Side-chain requirements of a minibinder against Trichinella centromere protein X

The site on centromere protein X from Trichinella is largely helical and hydrophobic, with charged and polar groups among its leucines, isoleucines and phenylalanines. A binder must displace water from the nonpolar surface without crowding it, and without burying polar groups that have no partner.

The target sequence is: MPNRRMPNEKIQKLIAAAFVKKLERKKCPNKETTLMLAKLFKIFLREACLRAAQQASSENSDIITSEHLAKILPQLLLDF

The starting minibinder, of 77 residues, is: SLEEVANIVDDAVENPDSFDVDGEVDRLLPNGSENVKKSAKSMLKWLIKKFKKEKDSFKKQVIQAKMLTLLALFFMQ

Predicted complex (target, then binder):
């Protein structure tokens, strides 16, 4: 059973940086669109971690696991 | 690595009809529970379907970001 910790803030920043680098390599039509997508991605990532933490708390868990993430992601993907 | 995850997302959007969701999730999440892997597979398949139907370039990139977030969060655990 995989009971892994959610990415901390440092790892979240690394994930966001990888996405920004990917956007810059795509033939995006302008810088404004690229910056907007990067901001939306960072908000989306932060929200996923926050909802996973709330899920863990509601289950009296000291750690955030992949099971908590799997429970909140379907709704998050619909909301955004 | 994050580069590997990004390459997998690129392959999924470039070759959506031939992309092996089950195989790639199993390979990325070898230590994942059956429930976690099944959830990741279902969500990725759903996102690929949405990507194929979406015609707006910006919204297509939002769907790619969702794919990247999904895999990155599970892989980086």
């Amino acid at each position: 059973m995989p009971n892994r910790r959610m990415p901390n803030e440092k790892i979240q920043k690394l994930i966001a940086a990888a996405f920004v680098k990917k956007l810059e390599r795509k033939k995006c039509p302008n810088k404004e669109t690229t910056l907007m997508l990067a901001k939306l991605f960072k908000i989306f990532l932060r929200e996923a971690c926050l909802r996973a933490a709330q899920q863990a708390s509601s289950e009296n868990s000291d750690i955030i696991t992949s099971e908590h993430l799997a429970k909140i992601l379907p709704q998050l993907l619909l909301d955004f | 690595s994050l580069e590997e995850v990004a390459n997998i997302v690129d392959d999924a959007v470039e070759n959506p009809d031939s992309f092996d969701v089950d195989g790639e999730v199993d390979r990325l999440l070898p230590n994942g529970s059956e429930n976690v892997k099944k959830s990741a597979k279902s969500m990725l398949k759903w996102l690929i379907k949405k990507f194929k139907k979406e015609k707006d370039s910006f919204k297509k990139q939002v769907i790619q970001a969702k794919m990247l977030t999904l895999l990155a969060l599970f892989f980086m655990q």

All structures described here are computed models of the complex, and all outcomes are predictions drawn from them rather than measurements. Each step edits the working design, the best binder so far, and is judged against it.

1. The edit is leucine 70 to lysine, in binder helix 4, where the leucine only grazes target Leu73. The predicted effect on binding is a large reduction, and the working design stands. The variant cannot be placed on the target with confidence, so its contacts are unknown. A likely cause is the cost of bringing a charge into hydrophobic surroundings.

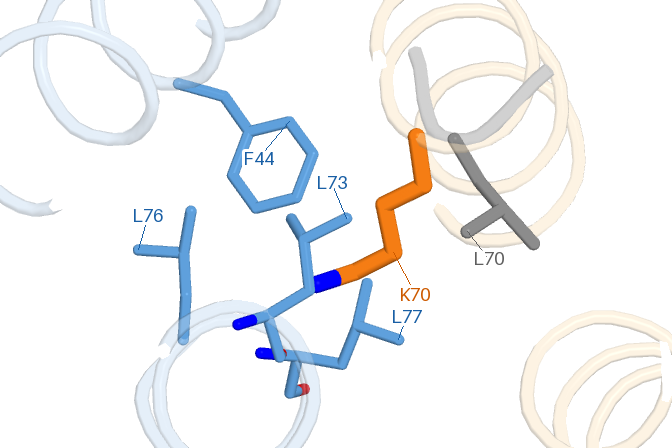
Leucine 70 to lysine, overlaid on the earlier design's pose near target Phe44, Leu73, Leu76 and Leu77, with the old side chain gray, the new one orange and target residues blue. The close-ups each come from a single predicted structure, whose polar contacts are dashed; the description keeps to bonds found in a majority of the models.

2. Alanine 65 to methionine alters a helix 4 residue that rests against target Phe19. Swapping in methionine is expected to give a much stronger binder, and the variant becomes the working design. Met65 keeps Phe19 and also reaches target Leu40, Phe41 and Phe44, while contacts form elsewhere with target Lys22, Leu23 and Lys26. The flexible, nonpolar chain probably fills a pocket that alanine leaves mostly empty.

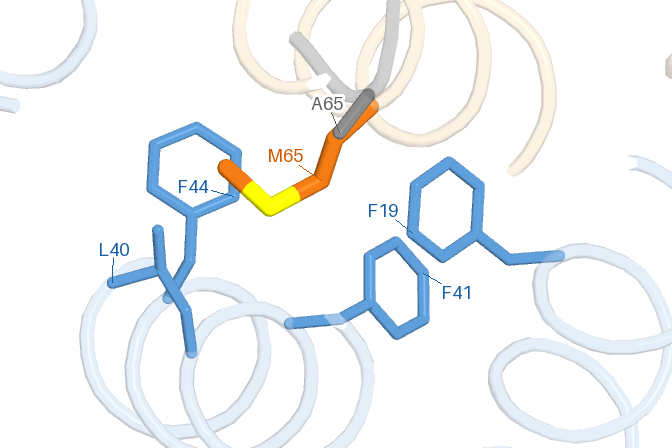
Alanine 65 to methionine, with target Phe19, Leu40, Phe41 and Phe44.

3. Three edits come together: leucine 68 to phenylalanine and leucine 70 to valine in helix 4, and glutamine 77 to serine at the C-terminus. On the target, Leu68 meets Phe19 and Phe41, Leu70 grazes Leu73, and Gln77 meets Ser66 and Leu69. The computed result is a gain in binding, and all three are carried forward. Phe68 adds target Ala18, Val70 lies against target Leu77, and Ser77 keeps only Ser66. Better hydrophobic packing is plausible, but this step cannot apportion the credit.

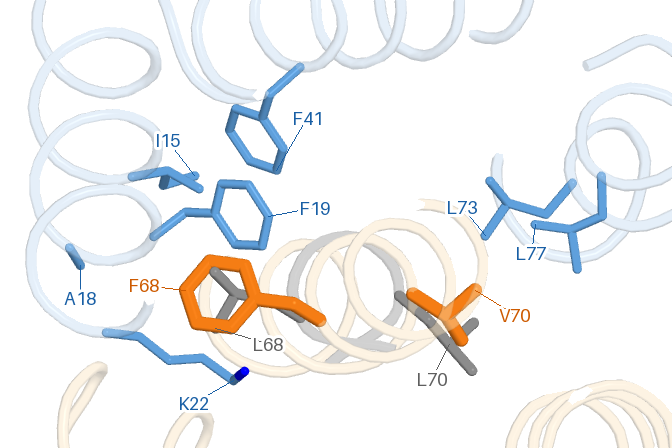
Leucine 68 to phenylalanine and leucine 70 to valine, with target Ala18, Phe19, Phe41, Leu73 and Leu77.

4. Glutamate 14 to glutamine, in helix 1, replaces the salt-bridge partner of target Lys26. Under this edit, predicted binding is essentially unaffected, and Glu14 stays. Gln14 hardly reaches the lysine. The ion pair seems to contribute little, perhaps because water competes for both charges.

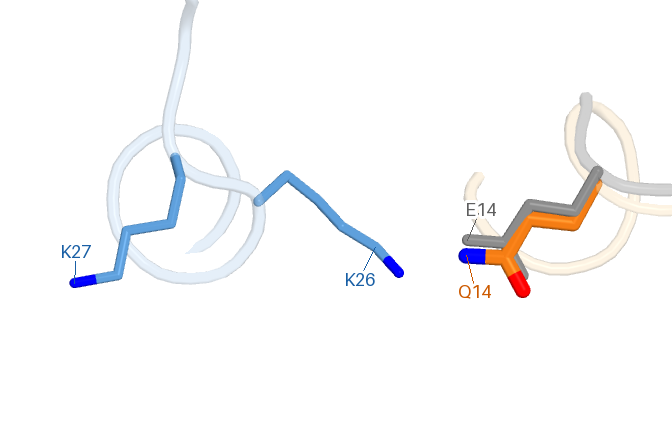
Glutamate 14 to glutamine, with target Lys26 and Lys27.

5. Valine 36 to phenylalanine changes a helix 3 residue seated against target Ser66 and Glu67. With phenylalanine introduced, modelled affinity falls sharply, and the edit is set aside. Phe36 retains only Ser66, binder Ser33 and Asn35 lose their hydrogen bonds to Glu67, and binder Leu47 parts from target Leu77. The ring is probably too bulky for this close approach.

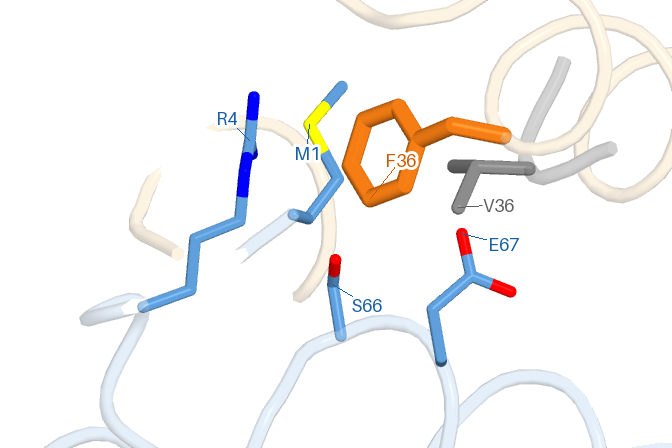
Valine 36 to phenylalanine, with target Met1, Arg4, Ser66 and Glu67.

6. Leucine 2 to glutamine acts at the start of helix 1, where the leucine touches target Ile15 and Ala18. Against the working design, the variant loses on predicted affinity and is not kept. Gln2 touches Ala18 alone, and binder Phe58 loses target Thr33. A polar amide presumably suits this nonpolar patch poorly.

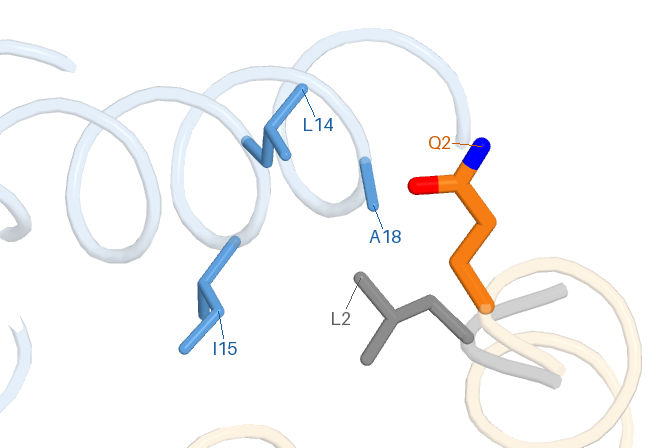
Leucine 2 to glutamine, with target Leu14, Ile15 and Ala18.

7. Leucine 2 to methionine replaces the same neighbor of target Ile15 and Ala18. The predicted effect on binding is about neutral, so Leu2 remains. Met2 also touches only Ala18, and the contact with target Thr33 again disappears. The contacts therefore do not distinguish methionine from glutamine, and hydrophobic character is the likelier explanation.

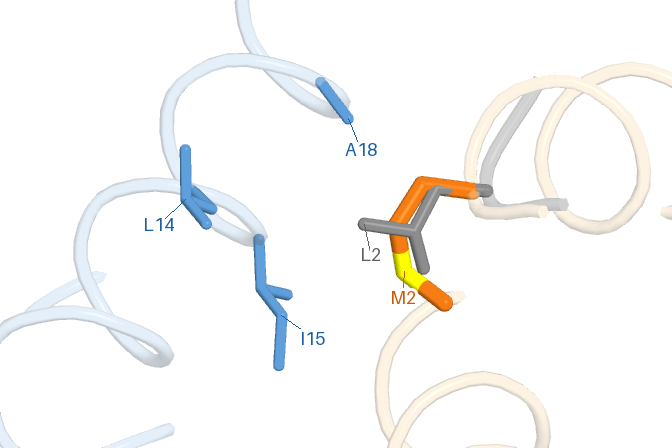
Leucine 2 to methionine, with target Leu14, Ile15 and Ala18.

8. Phenylalanine 68 to valine exchanges the ring that spans target Ala18, Phe19 and Phe41. Swapping in valine is expected to leave a weaker binder, and Phe68 is retained. Val68 reaches only Phe41. Contacts shift elsewhere, with binder Leu2 trading target Ala18 for Leu14 and binder Ala72 gaining target Ile15, but these apparently cannot replace the ring's coverage.

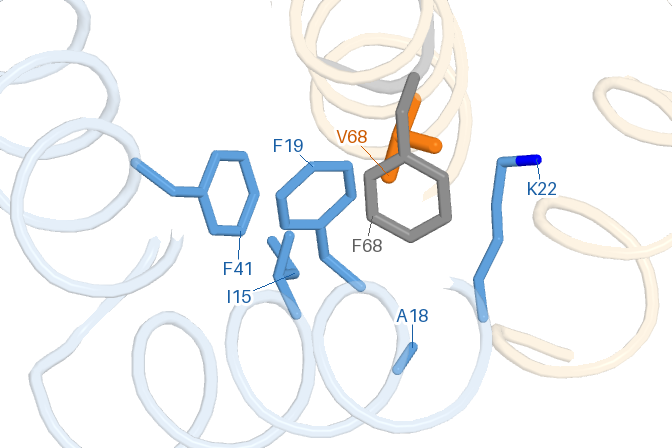
Phenylalanine 68 to valine, with target Ala18, Phe19 and Phe41.

9. Threonine 69 to glycine alters a helix 4 residue in contact with target Phe44. The computed result is a gain in binding, and the variant becomes the working design. Gly69 only skims target Phe41 and Phe44. Binder Val70 gains target Leu73 and binder Met76 gains target Ile11, although binder Lys66 loses Phe44. Glycine usually destabilizes helices, but removing a branched, partly polar side chain may let this one settle better against the target.

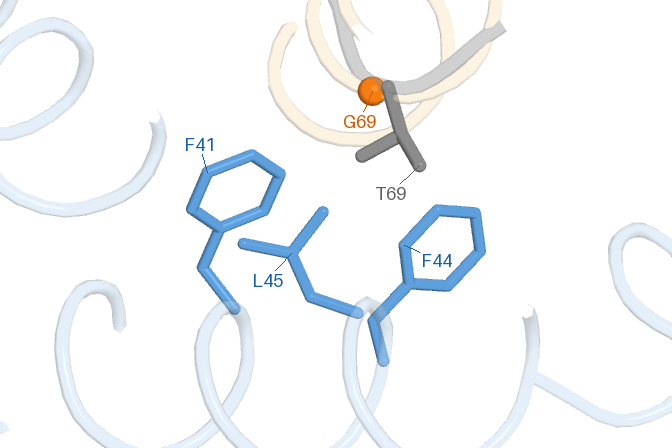
Threonine 69 to glycine, with target Phe41, Phe44 and Leu45.

10. This step combines valine 36 to histidine, phenylalanine 74 to methionine in helix 4, and serine 77 to histidine. On the target, Val36 meets Ser66 and Glu67, Phe74 covers Ser66, Leu69, Ala70 and Leu73, and Ser77 brushes Arg5, Met6 and Ser66. Under these edits, predicted binding is worse, and none is kept. His36 retains only Ser66, Met74 retains only Leu73, and His77 makes glancing contacts. Binder Asn35 loses its hydrogen bond to Glu67, as in step 5, which suggests crowding at position 36 without isolating it.

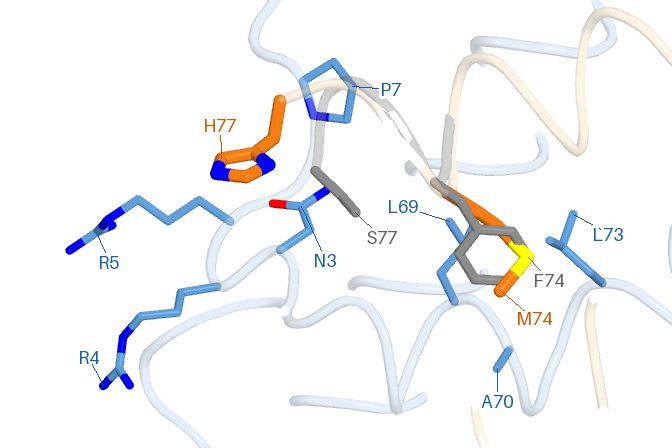
Serine 77 to histidine and phenylalanine 74 to methionine, with target Arg4, Arg5, Pro7, Leu69, Ala70 and Leu73.

11. Phenylalanine 58 to leucine, in helix 4, replaces a ring lying on target Thr33, Met36 and Leu37. With leucine introduced, modelled affinity holds roughly steady, and Phe58 stays. Leu58 touches only Met36, so the ring's wider reach appears to add little.

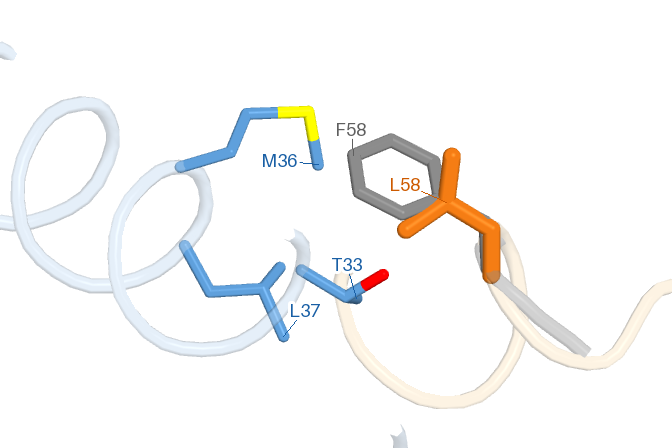
Phenylalanine 58 to leucine, with target Thr33, Met36 and Leu37.

12. Phenylalanine 68 to isoleucine returns to the residue facing target Ala18, Phe19 and Phe41. Against the working design, the variant loses on predicted affinity and is set aside. Ile68 keeps both phenylalanines and adds target Lys22, but misses Ala18. Taken with valine, this suggests that a broad ring fits here better than a smaller, beta-branched chain.

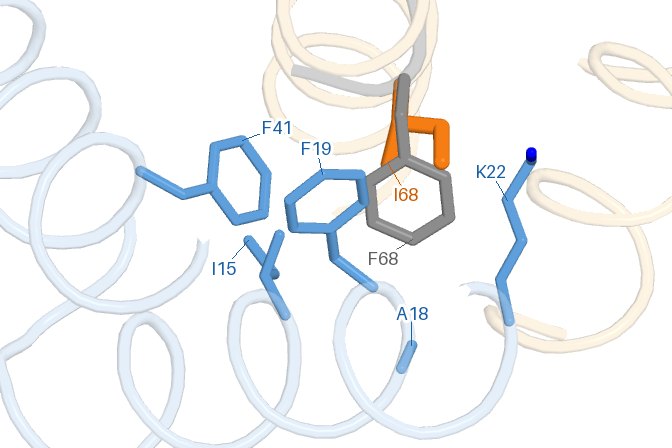
Phenylalanine 68 to isoleucine, with target Ala18, Phe19, Lys22 and Phe41.

13. Methionine 65 to tryptophan changes the residue lodged among target Phe19, Leu40, Phe41 and Phe44. The predicted effect on binding is a large reduction, and Met65 remains. Trp65 keeps those neighbors and adds target Leu37 and Phe80, so lost contacts cannot explain the result. The rigid indole probably overfills a pocket that alanine underfills and methionine can adapt to.

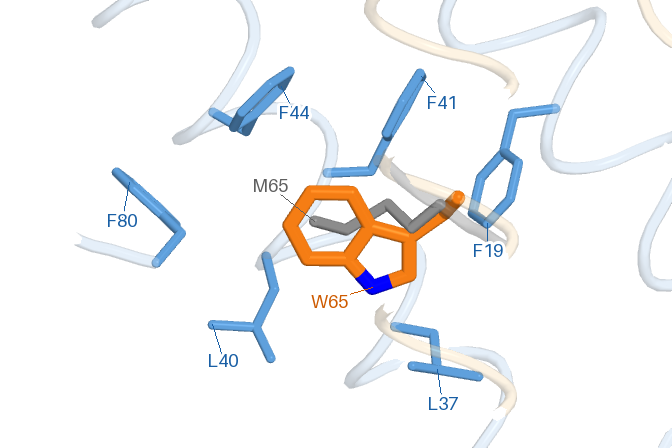
Methionine 65 to tryptophan, with target Phe19, Leu37, Leu40, Phe41, Phe44 and Phe80.

14. Methionine 76 to asparagine lies at the end of helix 4, against target Ile11 and Ile15. Swapping in asparagine is expected to leave an about equally good binder, and Met76 is retained. Asn76 touches both isoleucines, and binder Ser77 settles against target Ser66. This position may be exposed enough for an amide to stay hydrated.

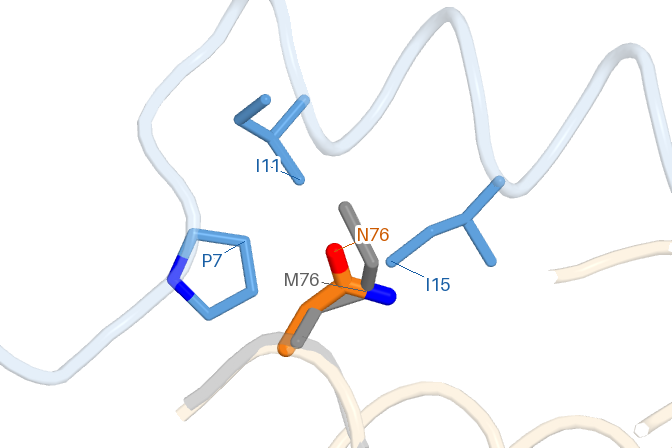
Methionine 76 to asparagine, with target Pro7, Ile11 and Ile15.

15. The edits are serine 33 to alanine, lysine 66 to alanine and serine 77 to alanine. Ser33, in a loop, hydrogen-bonds to target Glu67. Lys66, in helix 4, lies along target Leu77 and Phe80 and hydrogen-bonds to their backbone, while Ser77 makes only light contacts. The computed result is a loss of binding, and the working design stands. All three alanines merely brush the target. The missing hydrogen bonds and lysine packing are the likely cost, though no single edit can be blamed.

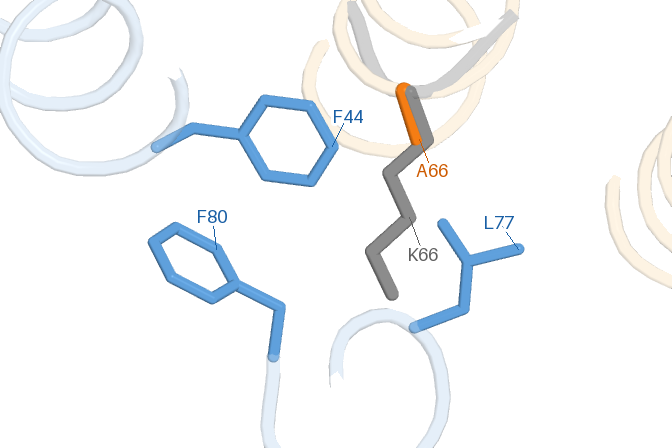
Lysine 66 to alanine, with target Phe44, Leu77 and Phe80.

16. Valine 70 to methionine alters a residue now touching target Leu73 and Leu77. Under this edit, predicted binding is essentially unaffected, and Val70 stays. Met70 keeps only Leu73, while binder Glu3 forms a salt bridge with target Lys21. Together with step 1, this suggests that nonpolar character matters more here than exact shape.

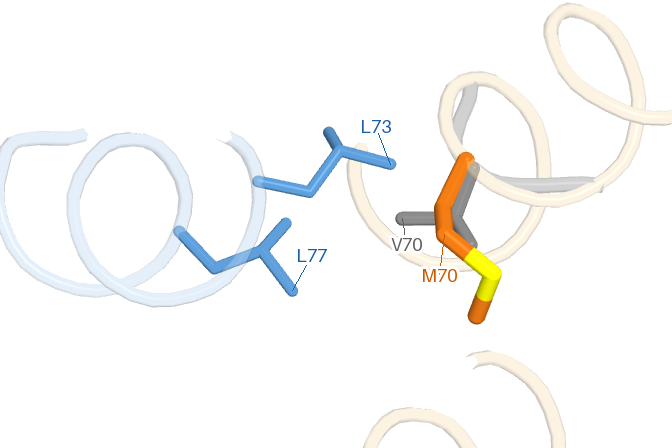
Valine 70 to methionine, with target Leu73 and Leu77.

17. Phenylalanine 74 to glutamine replaces the ring covering target Ser66, Leu69, Ala70 and Leu73. With glutamine introduced, modelled affinity holds about steady, and Phe74 remains. Gln74 touches only Leu69, so the contacts do not explain the tolerance. The result does make position 74 a less likely source of the loss in step 10.

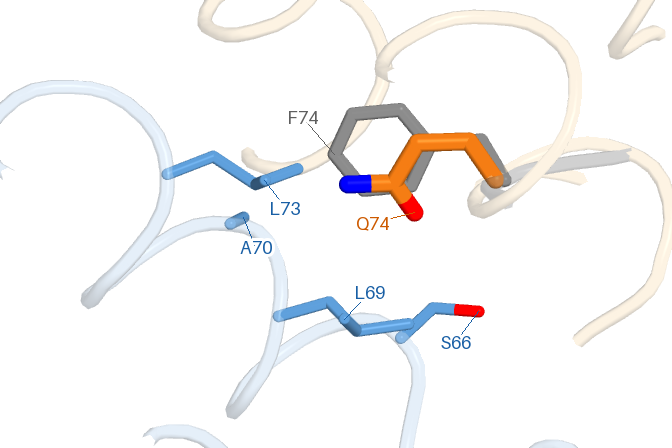
Phenylalanine 74 to glutamine, with target Ser66, Leu69, Ala70 and Leu73.

18. Lysine 45 to arginine changes a helix 3 residue with no persistent target contact. Against the working design, the variant roughly ties on predicted affinity and is not adopted. Arg45 likewise finds no lasting partner and preserves the charge, which probably accounts for the tie.

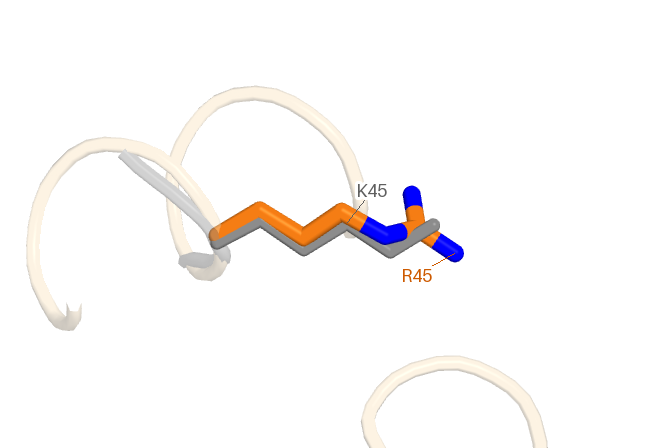
Lysine 45 to arginine, with no target residue near enough to be drawn.

The best design overall is the one reached in step 9, which is predicted to bind far better than the start. It carries alanine 65 to methionine, leucine 68 to phenylalanine, threonine 69 to glycine, leucine 70 to valine and glutamine 77 to serine, and its interface is modelled with confidence.

Its sequence is: SLEEVANIVDDAVENPDSFDVDGEVDRLLPNGSENVKKSAKSMLKWLIKKFKKEKDSFKKQVIQMKMFGVLALFFMS

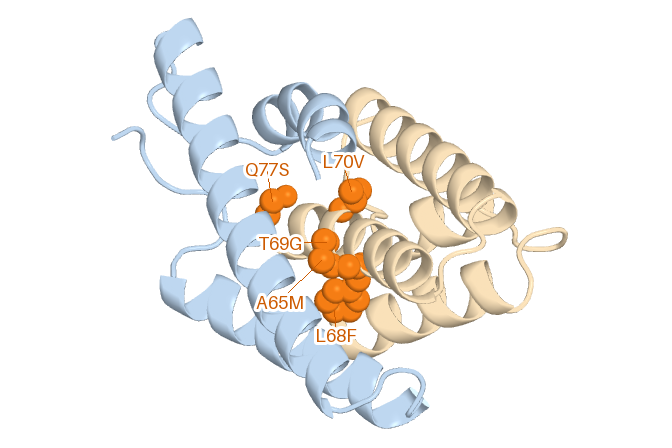
The whole final complex, with the target pale blue, the binder pale orange and the side chains that differ from the start as orange spheres.

The predictions favor a binder whose helix 4 fits closely against the target's aromatic cluster of Phe19, Phe41 and Phe44. On the binder, this means flexible methionine at 65 rather than alanine or tryptophan, phenylalanine at 68 rather than valine or isoleucine, and glycine rather than threonine at 69. Positions 2 and 70 are best kept nonpolar, avoiding glutamine at the former and especially lysine at the latter.

Around this core, the predictions favor a compact residue such as valine at binder position 36, where a bulky ring appears to disrupt hydrogen bonds to target Glu67. They also support keeping binder Ser33 and Lys66 as hydrogen-bond donors, although that evidence comes from combined edits. Binder positions 14, 45, 58, 74 and 76 tolerate the single edits tried, so predicted affinity seems to depend more on size and polarity at a few positions than on the sheer extent of contact.